# Editing a minibinder against trehalose 6-phosphate phosphatase

The target was trehalose 6-phosphate phosphatase from Aegilops tauschii subsp. strangulata.

Target sequence, possibly only part of the protein: MRDAVRGVAQHFPTAIVSGRCRDKVFNFVKLEELYYAGSHGMDIKGPTKVSNHKVLCQPATEFLPVIQEVYETLTAKMESIPGAMVENNKFCLSVHFRCVEEAEWDALGREVKAVLEDYPKLCLTKGRKVLEIRPFIKWNKGNALKFLLKSLEYTLYKYKVHRNSTRPR

Starting binder: RRRRRELEAQEYVPNDKIKVFLYRVKYDDDDDDDEDETVVMVVFVFDEEVSEDEKDDVLLEQFLRLLERLKGVPVIVIIIFQ

Predicted complex (target, then binder):
Amino acid sequence: MRDAVRGVAQHFPTAIVSGRCRDKVFNFVKLEELYYAGSHGMDIKGPTKVSNHKVLCQPATEFLPVIQEVYETLTAKMESIPGAMVENNKFCLSVHFRCVEEAEWDALGREVKAVLEDYPKLCLTKGRKVLEIRPFIKWNKGNALKFLLKSLEYTLYKYKVHRNSTRPR
Amino acid sequence: RRRRRELEAQEYVPNDKIKVFLYRVKYDDDDDDDEDETVVMVVFVFDEEVSEDEKDDVLLEQFLRLLERLKGVPVIVIIIFQ
């Protein structure tokens, strides 16, 4: 995967979007020339190779203490459910239940909802064999994509200028 | 700054777990650019269950197609892992 992404990135401005935290995505891809949007678009950072242009967008920063608190609570409660795993993705949490016995799925869901009753500013959504816990904020995937499009357009403009450097300005 | 006024989308679905979208983005600002009125945004959407080898095969194939079809056209790429 990394070699194919590198090939694309060498010719086109490129961004990666994931539900996982930005650091996990970067450690997997290891390309410094990309934009990375982790935590379902709530943690966006531009290329690290551009020293004079630093882009960072983290609209859920105020939720970091709450996310950590819920992570610790859920991790403790999920210890009693074989196969359950809580993943901390910095600005969001995922409760993975694919390896949990199917008869326990409803009970797992009820336990997670019970924990979240004390946290009305977090919302719960269901994915494919995962429960996603996110801050209830006015920043969605569309906002993240618009931000990335705008950022990549600036990168494309700079690339066009460098490519034309042999012409009089 | 420039305003985006139009998106045209084409969808290519190699299988039920992978989607590739091509969006043509036109800009309304004619006065200061000689050749930069259309940008193509290519969006790859990979389901979490797609294997790493399958991801590489799709990216390489679409990269080669991009080089042939879009030579000289401004392109940006977004890769989404679901």
């Amino acid at each position: 995967m990394r070699d194919a992404v590198r090939g694309v990135a060498q010719h086109f401005p490129t961004a990666i979007v994931s539900g996982r935290c930005r650091d996990k995505v970067f450690n997997f891809v290891k390309l410094e020339e990309l934009y990375y949007a982790g935590s379902h678009g709530m943690d966006i950072k531009g290329p690290t190779k551009v020293s004079n242009h630093k882009v960072l967008c983290q609209p859920a920063t105020e939720f970091l203490p709450v996310i950590q608190e819920v992570y610790e609570t859920l991790t403790a409660k999920m210890e009693s459910i074989p196969g359950a795993m809580v993943e901390n993705n910095k600005f969001c949490l995922s409760v993975h239940f694919r390896c949990v016995e199917e008869a326990e799925w409803d009970a797992l869901g009820r336990e997670v909802k019970a924990v979240l009753e004390d946290y009305p500013k977090l919302c719960l959504t269901k994915g494919r064999k995962v429960l996603e816990i996110r801050p209830f904020i006015k920043w969605n995937k569309g906002n993240a994509l618009k931000f990335l499009l705008k950022s990549l357009e600036y990168t494309l403009y700079k690339y066009k200028v460098h490519r034309n450097s042999t012409r009089p300005r | 700054r420039r305003r985006r006024r139009e998106l045209e989308a084409q969808e290519y679905v190699p299988n039920d777990k992978i989607k590739v979208f091509l969006y043509r983005v036109k800009y309304d600002d004619d006065d200061d650019d000689d050749e930069d009125e259309t940008v193509v945004m290519v969006v790859f959407v990979f389901d979490e269950e797609v294997s790493e080898d399958e991801k590489d095969d799709v990216l390489l194939e679409q990269f080669l197609r991009l080089l042939e079809r879009l030579k000289g056209v401004p392109v940006i790429v977004i890769i989404i892992f679901q």

All structures and effects on binding described here were computational predictions, not measurements.

## The paired strand and its surroundings

The first mutant changed binder phenylalanine 63 to leucine and isoleucine 76 to valine, and was predicted to bind about as well as the starting design, which remained the reference. On the binder's helix, Leu63 still touched target Val8 and Phe12 but no longer reached Gly7 or His11. Val76, on the third strand, which paired with the target's backbone, kept target Pro13, Leu152 and Leu156. It lost target Leu149, which binder Val25 picked up, perhaps in compensation.

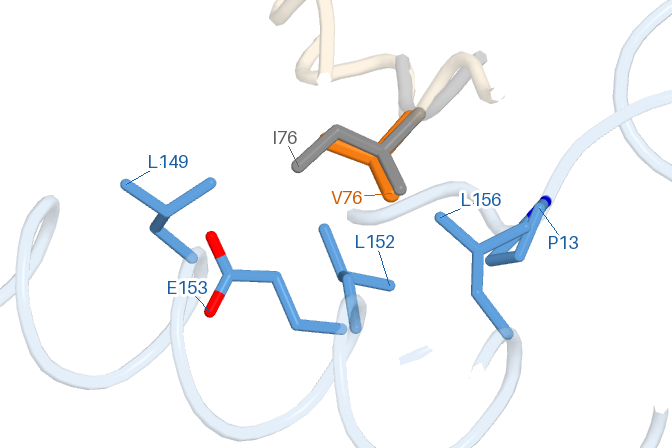
Isoleucine 76 to valine, with the old side chain gray, the new one orange, and target residues including Pro13, Leu149, Leu152 and Leu156 blue. Throughout, dashed lines are the polar contacts of just the one model drawn; a bond that most other predictions lack is treated as absent in the text.

Changing lysine 26 to valine was computed to be neutral. Neither side chain at this first-strand position made a lasting contact with the target, so the added hydrophobicity presumably had nothing to act on.

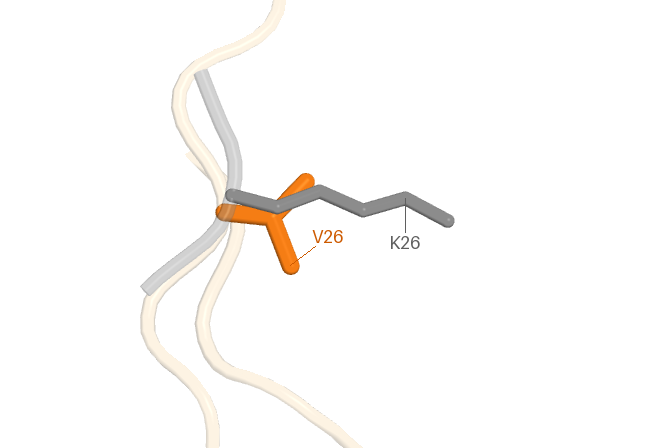
Lysine 26 to valine, with no target residue near enough to be drawn.

Arginine 1 to isoleucine, together with valine 75 to isoleucine, was expected to leave affinity unchanged. Position 1 lay in a loop with no persistent partner. On the paired strand, Ile75 rested against target Phe12 as the valine had, and its extra carbon found nothing new.

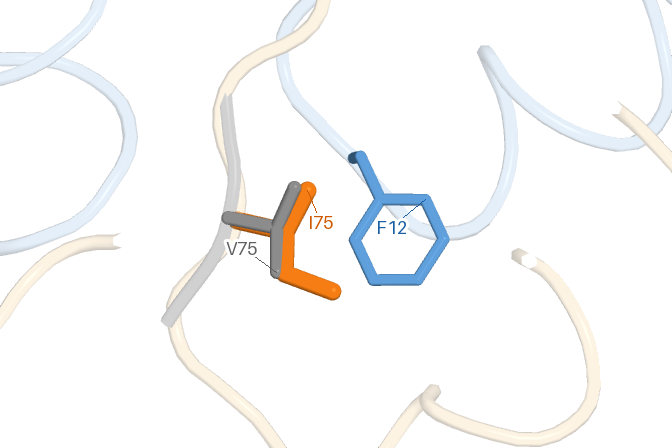
Valine 75 to isoleucine beside target Phe12.

For isoleucine 78 to valine with isoleucine 79 to leucine, the predicted effect was negligible. Val78 only grazed target Leu145 and Leu152, which the isoleucine had lain against. Leu79 kept target Val5 and Ile16, added Thr14, and preserved the backbone hydrogen bonds to target Ala15 and Val17. Strand pairing runs through the main chain, which may explain why modest side-chain changes were tolerated.

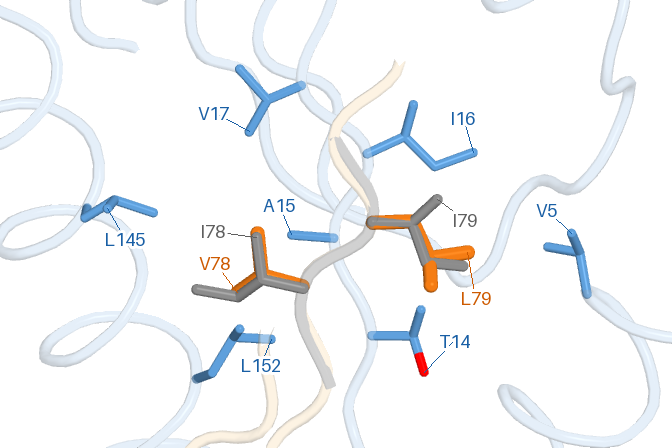
Isoleucine 78 to valine and isoleucine 79 to leucine, among target Val5, Ile16, Leu145 and Leu152.

The mutant combining leucine 67 to valine and isoleucine 78 to tyrosine was predicted to weaken binding and was dropped. On the helix, position 67 traded target His11 for Phe12. Tyr78 touched target Ala15, Leu145, Leu148 and Leu152 and hydrogen-bonded to the backbone of Leu149, but the binder shifted on the target. The ring may have been too bulky to fit without that movement, although the two edits were not separated.

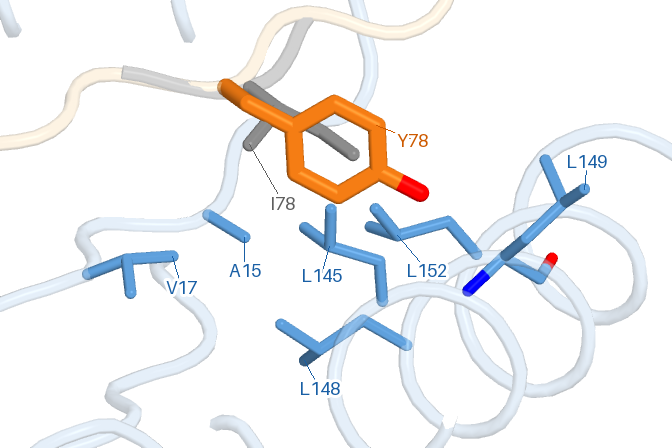
Isoleucine 78 to tyrosine, with target Ala15, Leu145, Leu148, Leu149 and Leu152.

## The helix and the acidic loop

Lysine 55 to valine was computed to be favorable, and this mutant became the reference. The lysine, on the helix, had only brushed target Met1, whereas valine settled against it. Nearby, binder Glu52 gained contact with target Met1, Asp56 with target Ala4, and Leu59 with target Val5. A compact nonpolar group probably suited the methionine better than a long, charged one and let the helix sit more snugly.

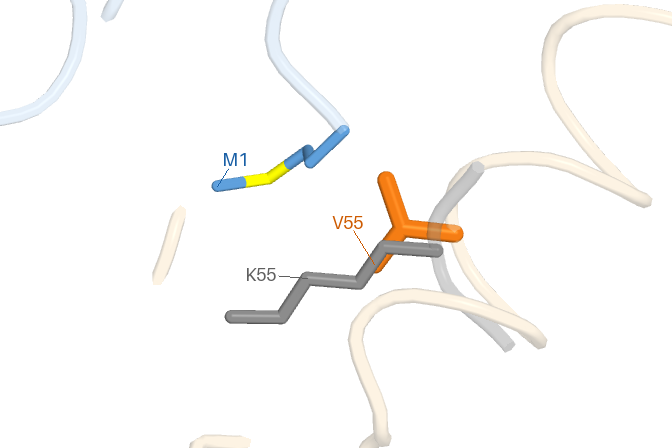
Lysine 55 to valine next to target Met1.

Glutamate 49 to leucine, paired with leucine 59 to proline, was expected to reduce affinity sharply and was discarded. In the loop, Leu49 could not form the glutamate's salt bridge to target Arg128. Pro59 gave up target Ala4 and Val5, the binder moved, and Phe63 lost target His11 and Phe12 while Asp56 lost its packing against target Ala4. Proline lacks the amide hydrogen a helix needs, so distortion was a plausible cause, though the loop edit may have contributed.

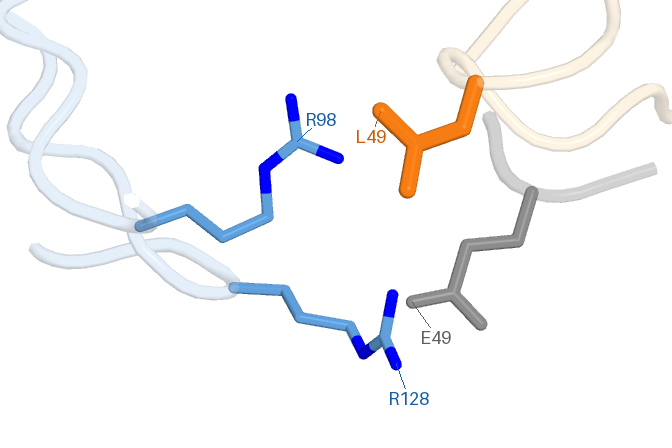
Glutamate 49 to leucine near target Arg98 and Arg128.

## Hydrophobic contacts of the strand and helix

With isoleucine 76 to tyrosine and phenylalanine 81 to lysine, the predicted effect was strongly negative, and neither edit was kept. Tyr76 retained its predecessor's contacts and added target Pro13 and Leu149. Lys81 held the backbone pairing with target Val17 and made a backbone hydrogen bond to Ser18, but lost the ring's packing against target Met1 and Ile16. Replacing that hydrophobic cover with a charge seemed the likelier cost, though crowding by the tyrosine could not be excluded.

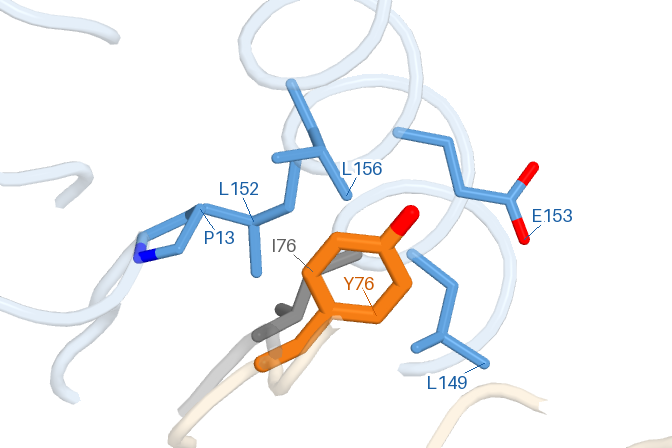
Isoleucine 76 to tyrosine, surrounded by target Pro13, Leu149, Leu152, Glu153 and Leu156.

Glutamate 49 to aspartate with isoleucine 76 to proline was predicted to leave binding much the same, so the reference stood. The shorter Asp49 lost the salt bridge to target Arg128, suggesting that this bridge was dispensable. Pro76 lay against target Leu149, Leu152 and Leu156. Binder Tyr27 let go of target Glu153 and Val39 of target Leu156, while Leu70 gained target Phe12. The contacts did not readily explain why these losses cost so little.

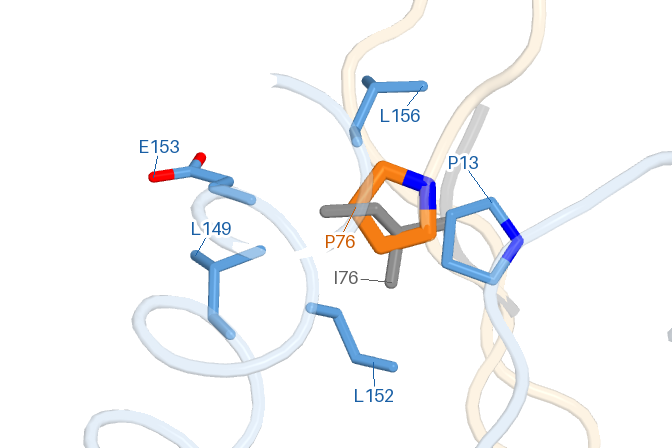
Isoleucine 76 to proline, with target Pro13, Leu149, Leu152, Glu153 and Leu156.

Leucine 67 to serine was computed to be neither favorable nor unfavorable. The small polar side chain gave up the leucine's contact with target Phe12, which other binder residues also covered. This tolerance hinted that Tyr78, rather than Val67, had been the liability in their shared mutant.

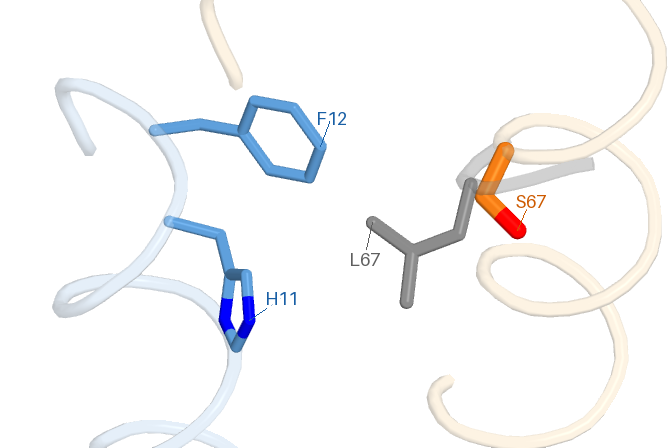
Leucine 67 to serine near target His11 and Phe12.

On its own, isoleucine 78 to valine was expected to make little difference to affinity. Packing against target Leu145 gave way to glancing contacts with that residue and target Ala15, Val17, Leu148 and Leu152. The site apparently did not need to be tightly filled.

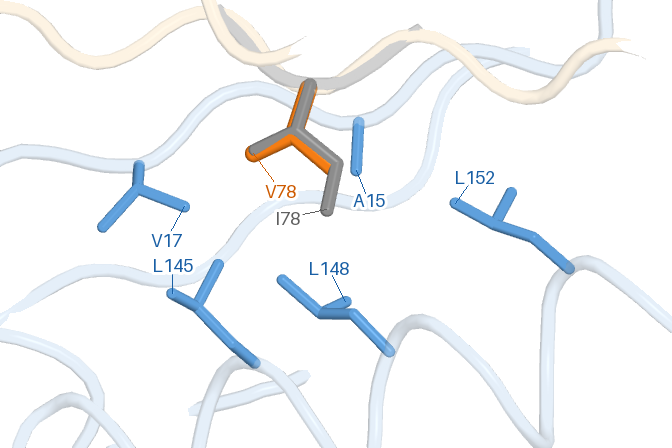
Isoleucine 78 to valine, with target Ala15, Val17, Leu145, Leu148 and Leu152.

## Along the target's N-terminal helix and strand

Aspartate 56 to alanine and leucine 60 to asparagine were together predicted to strengthen binding, and both entered the reference. Ala56 lost the aspartate's hydrogen bond to the backbone of target Met1 and only skimmed Met1 and Ala4. One helical turn along, Asn60 lightly touched target Ala4, where the leucine had made no stable contact. Binder Glu49 also stopped packing against target Arg128. These contacts did not account for the gain. Alanine's preference for helices may have helped, but neither edit was tried alone.

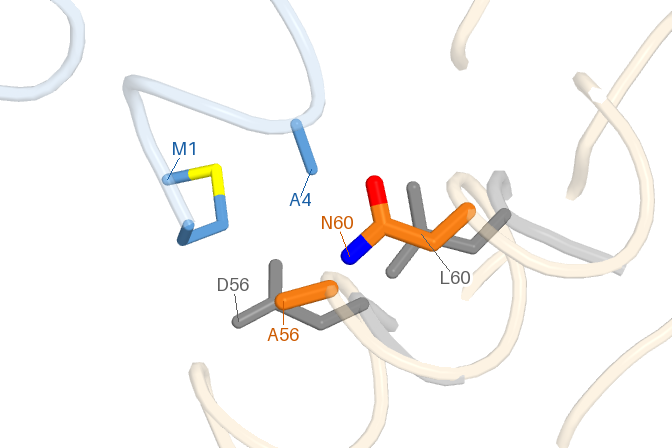
Aspartate 56 to alanine and leucine 60 to asparagine, beside target Met1 and Ala4.

The predicted effect of arginine 2 to lysine with valine 77 to isoleucine was neutral. Loop position 2 did not engage the target. Ile77 reproduced the valine's packing against target Val8, Phe12 and Thr14 and its backbone bonds to Pro13 and Ala15. Its neighbors rearranged: Ile76 exchanged target Pro13 and Leu149 for Glu153, and Ile78 reached target Leu148.

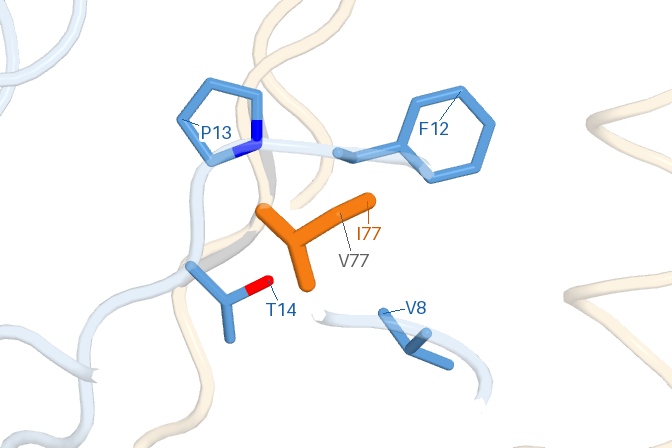
Valine 77 to isoleucine, with target Val8, Phe12, Pro13 and Thr14.

Phenylalanine 63 to leucine, now with isoleucine 80 to aspartate, was expected to enhance affinity, and the pair was carried forward. Leu63 touched target Gly7, Val8, His11 and Phe12, just as the ring had. Asp80 stayed against target Val17 and formed a salt bridge with Lys141, something isoleucine could not offer. Binder Asn60 also closed onto target Ala4, and Ile78 onto target Val17 and Leu148. The charge pair was an attractive explanation, since Leu63 had earlier appeared in a neutral mutant, but Asp80 was never isolated.

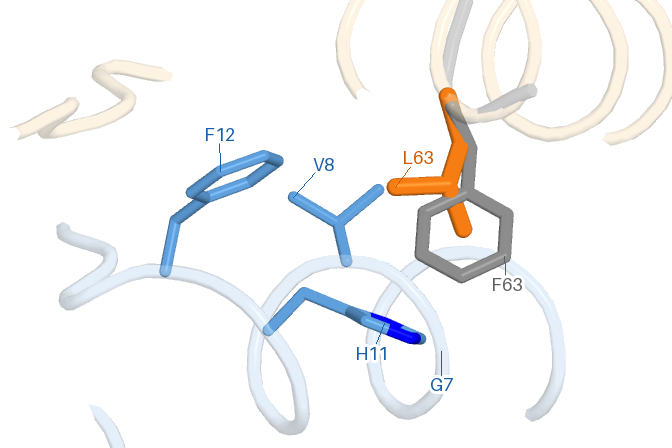
Phenylalanine 63 to leucine, facing target Gly7, Val8, His11 and Phe12.

Against this reference, glutamate 52 to alanine with leucine 66 to isoleucine was computed to be neutral. Ala52 lost target Phe28 and scarcely reached Met1, while Ile66, further along the helix, maintained the contact with target Phe12. The glutamate's packing seemed to contribute little.

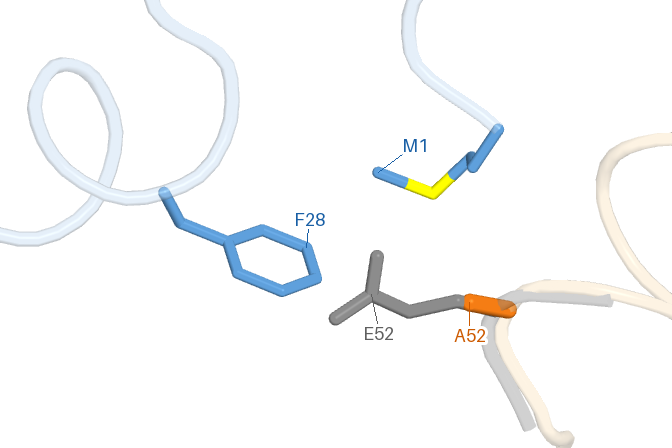
Glutamate 52 to alanine near target Met1 and Phe28.

## The binder's strands and the target's leucine-rich helix

Isoleucine 76 to valine plus isoleucine 79 to valine was predicted to leave binding about level. Val76 lost target Leu149, and Val79 lost target Val5 and Thr14. Val79 still touched target Ile16 and paired with Ala15 and Val17, which was presumably enough to keep the strand seated.

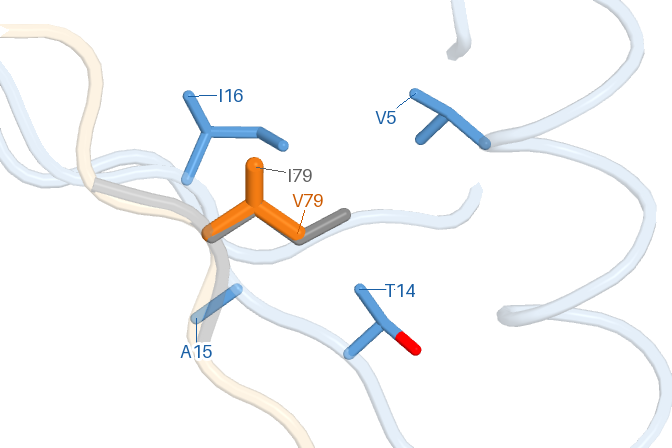
Isoleucine 79 to valine, with target Val5, Thr14, Ala15 and Ile16.

Methionine 41 to glutamate with proline 74 to aspartate was expected to have little effect on affinity, and the reference was retained. On the second strand, Glu41 still leaned on target Leu149. In a loop, Asp74 kept target Leu156 and gained a salt bridge to Lys160. Meanwhile, binder Tyr27 lost its hydrogen bond to target Glu153, Val25 lost target Leu149, and Ile78 swapped target Val17 for Leu149. Gains and losses may have cancelled.

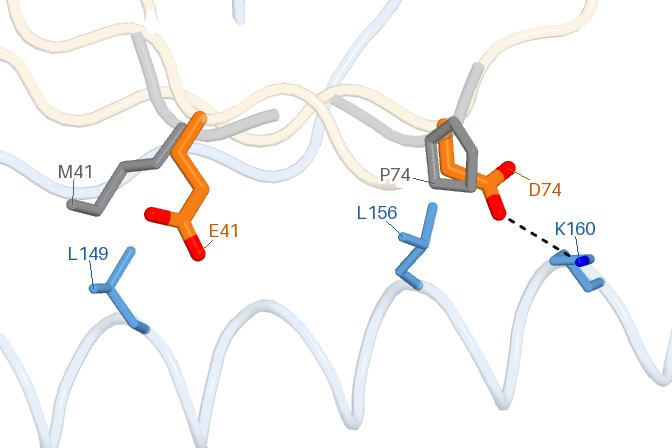
Methionine 41 to glutamate and proline 74 to aspartate, with target Leu149, Leu156 and Lys160.

## The whole interface

The best design carried lysine 55 to valine, aspartate 56 to alanine, leucine 60 to asparagine, phenylalanine 63 to leucine and isoleucine 80 to aspartate. It was predicted to bind far better than the start, with a confidently modelled interface.

Its sequence: RRRRRELEAQEYVPNDKIKVFLYRVKYDDDDDDDEDETVVMVVFVFDEEVSEDEVADVLNEQLLRLLERLKGVPVIVIIDFQ

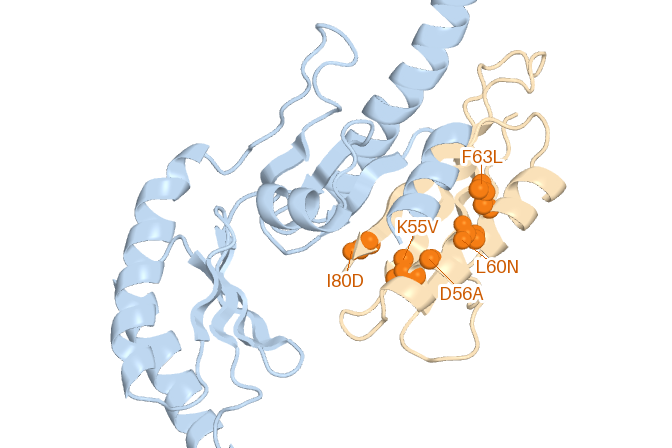
The final complex, with the target pale blue, the binder pale orange, and side chains that differ from the start as orange spheres.

The predictions favored a binder strand that paired, through positions 77, 79 and 81, with the backbone of target Pro13, Ala15 and Val17. Aliphatic side chains suited positions 75 to 79, where small size changes mattered little. The best design kept Phe81 over target Met1 and Ile16, and placed an acid at 80 beside target Lys141.

On the binder's helix, they favored nonpolar contacts: Val55 against target Met1, Leu59 against target Ala4 and Val5, and leucine or phenylalanine at 63 against target Val8 and Phe12. Ala56 and Asn60 were preferred as a pair, while positions 52, 66 and 67 tolerated the substitutions tried. Binder Asp47 and Glu48 met target Arg128 and Arg98, respectively, although mutants that lost a salt bridge at 49 or gained one at 74 could be neutral.

The predictions argued against proline at 59, a bulky ring at 78 and lysine in place of Phe81, with the caution that each was seen only alongside another edit.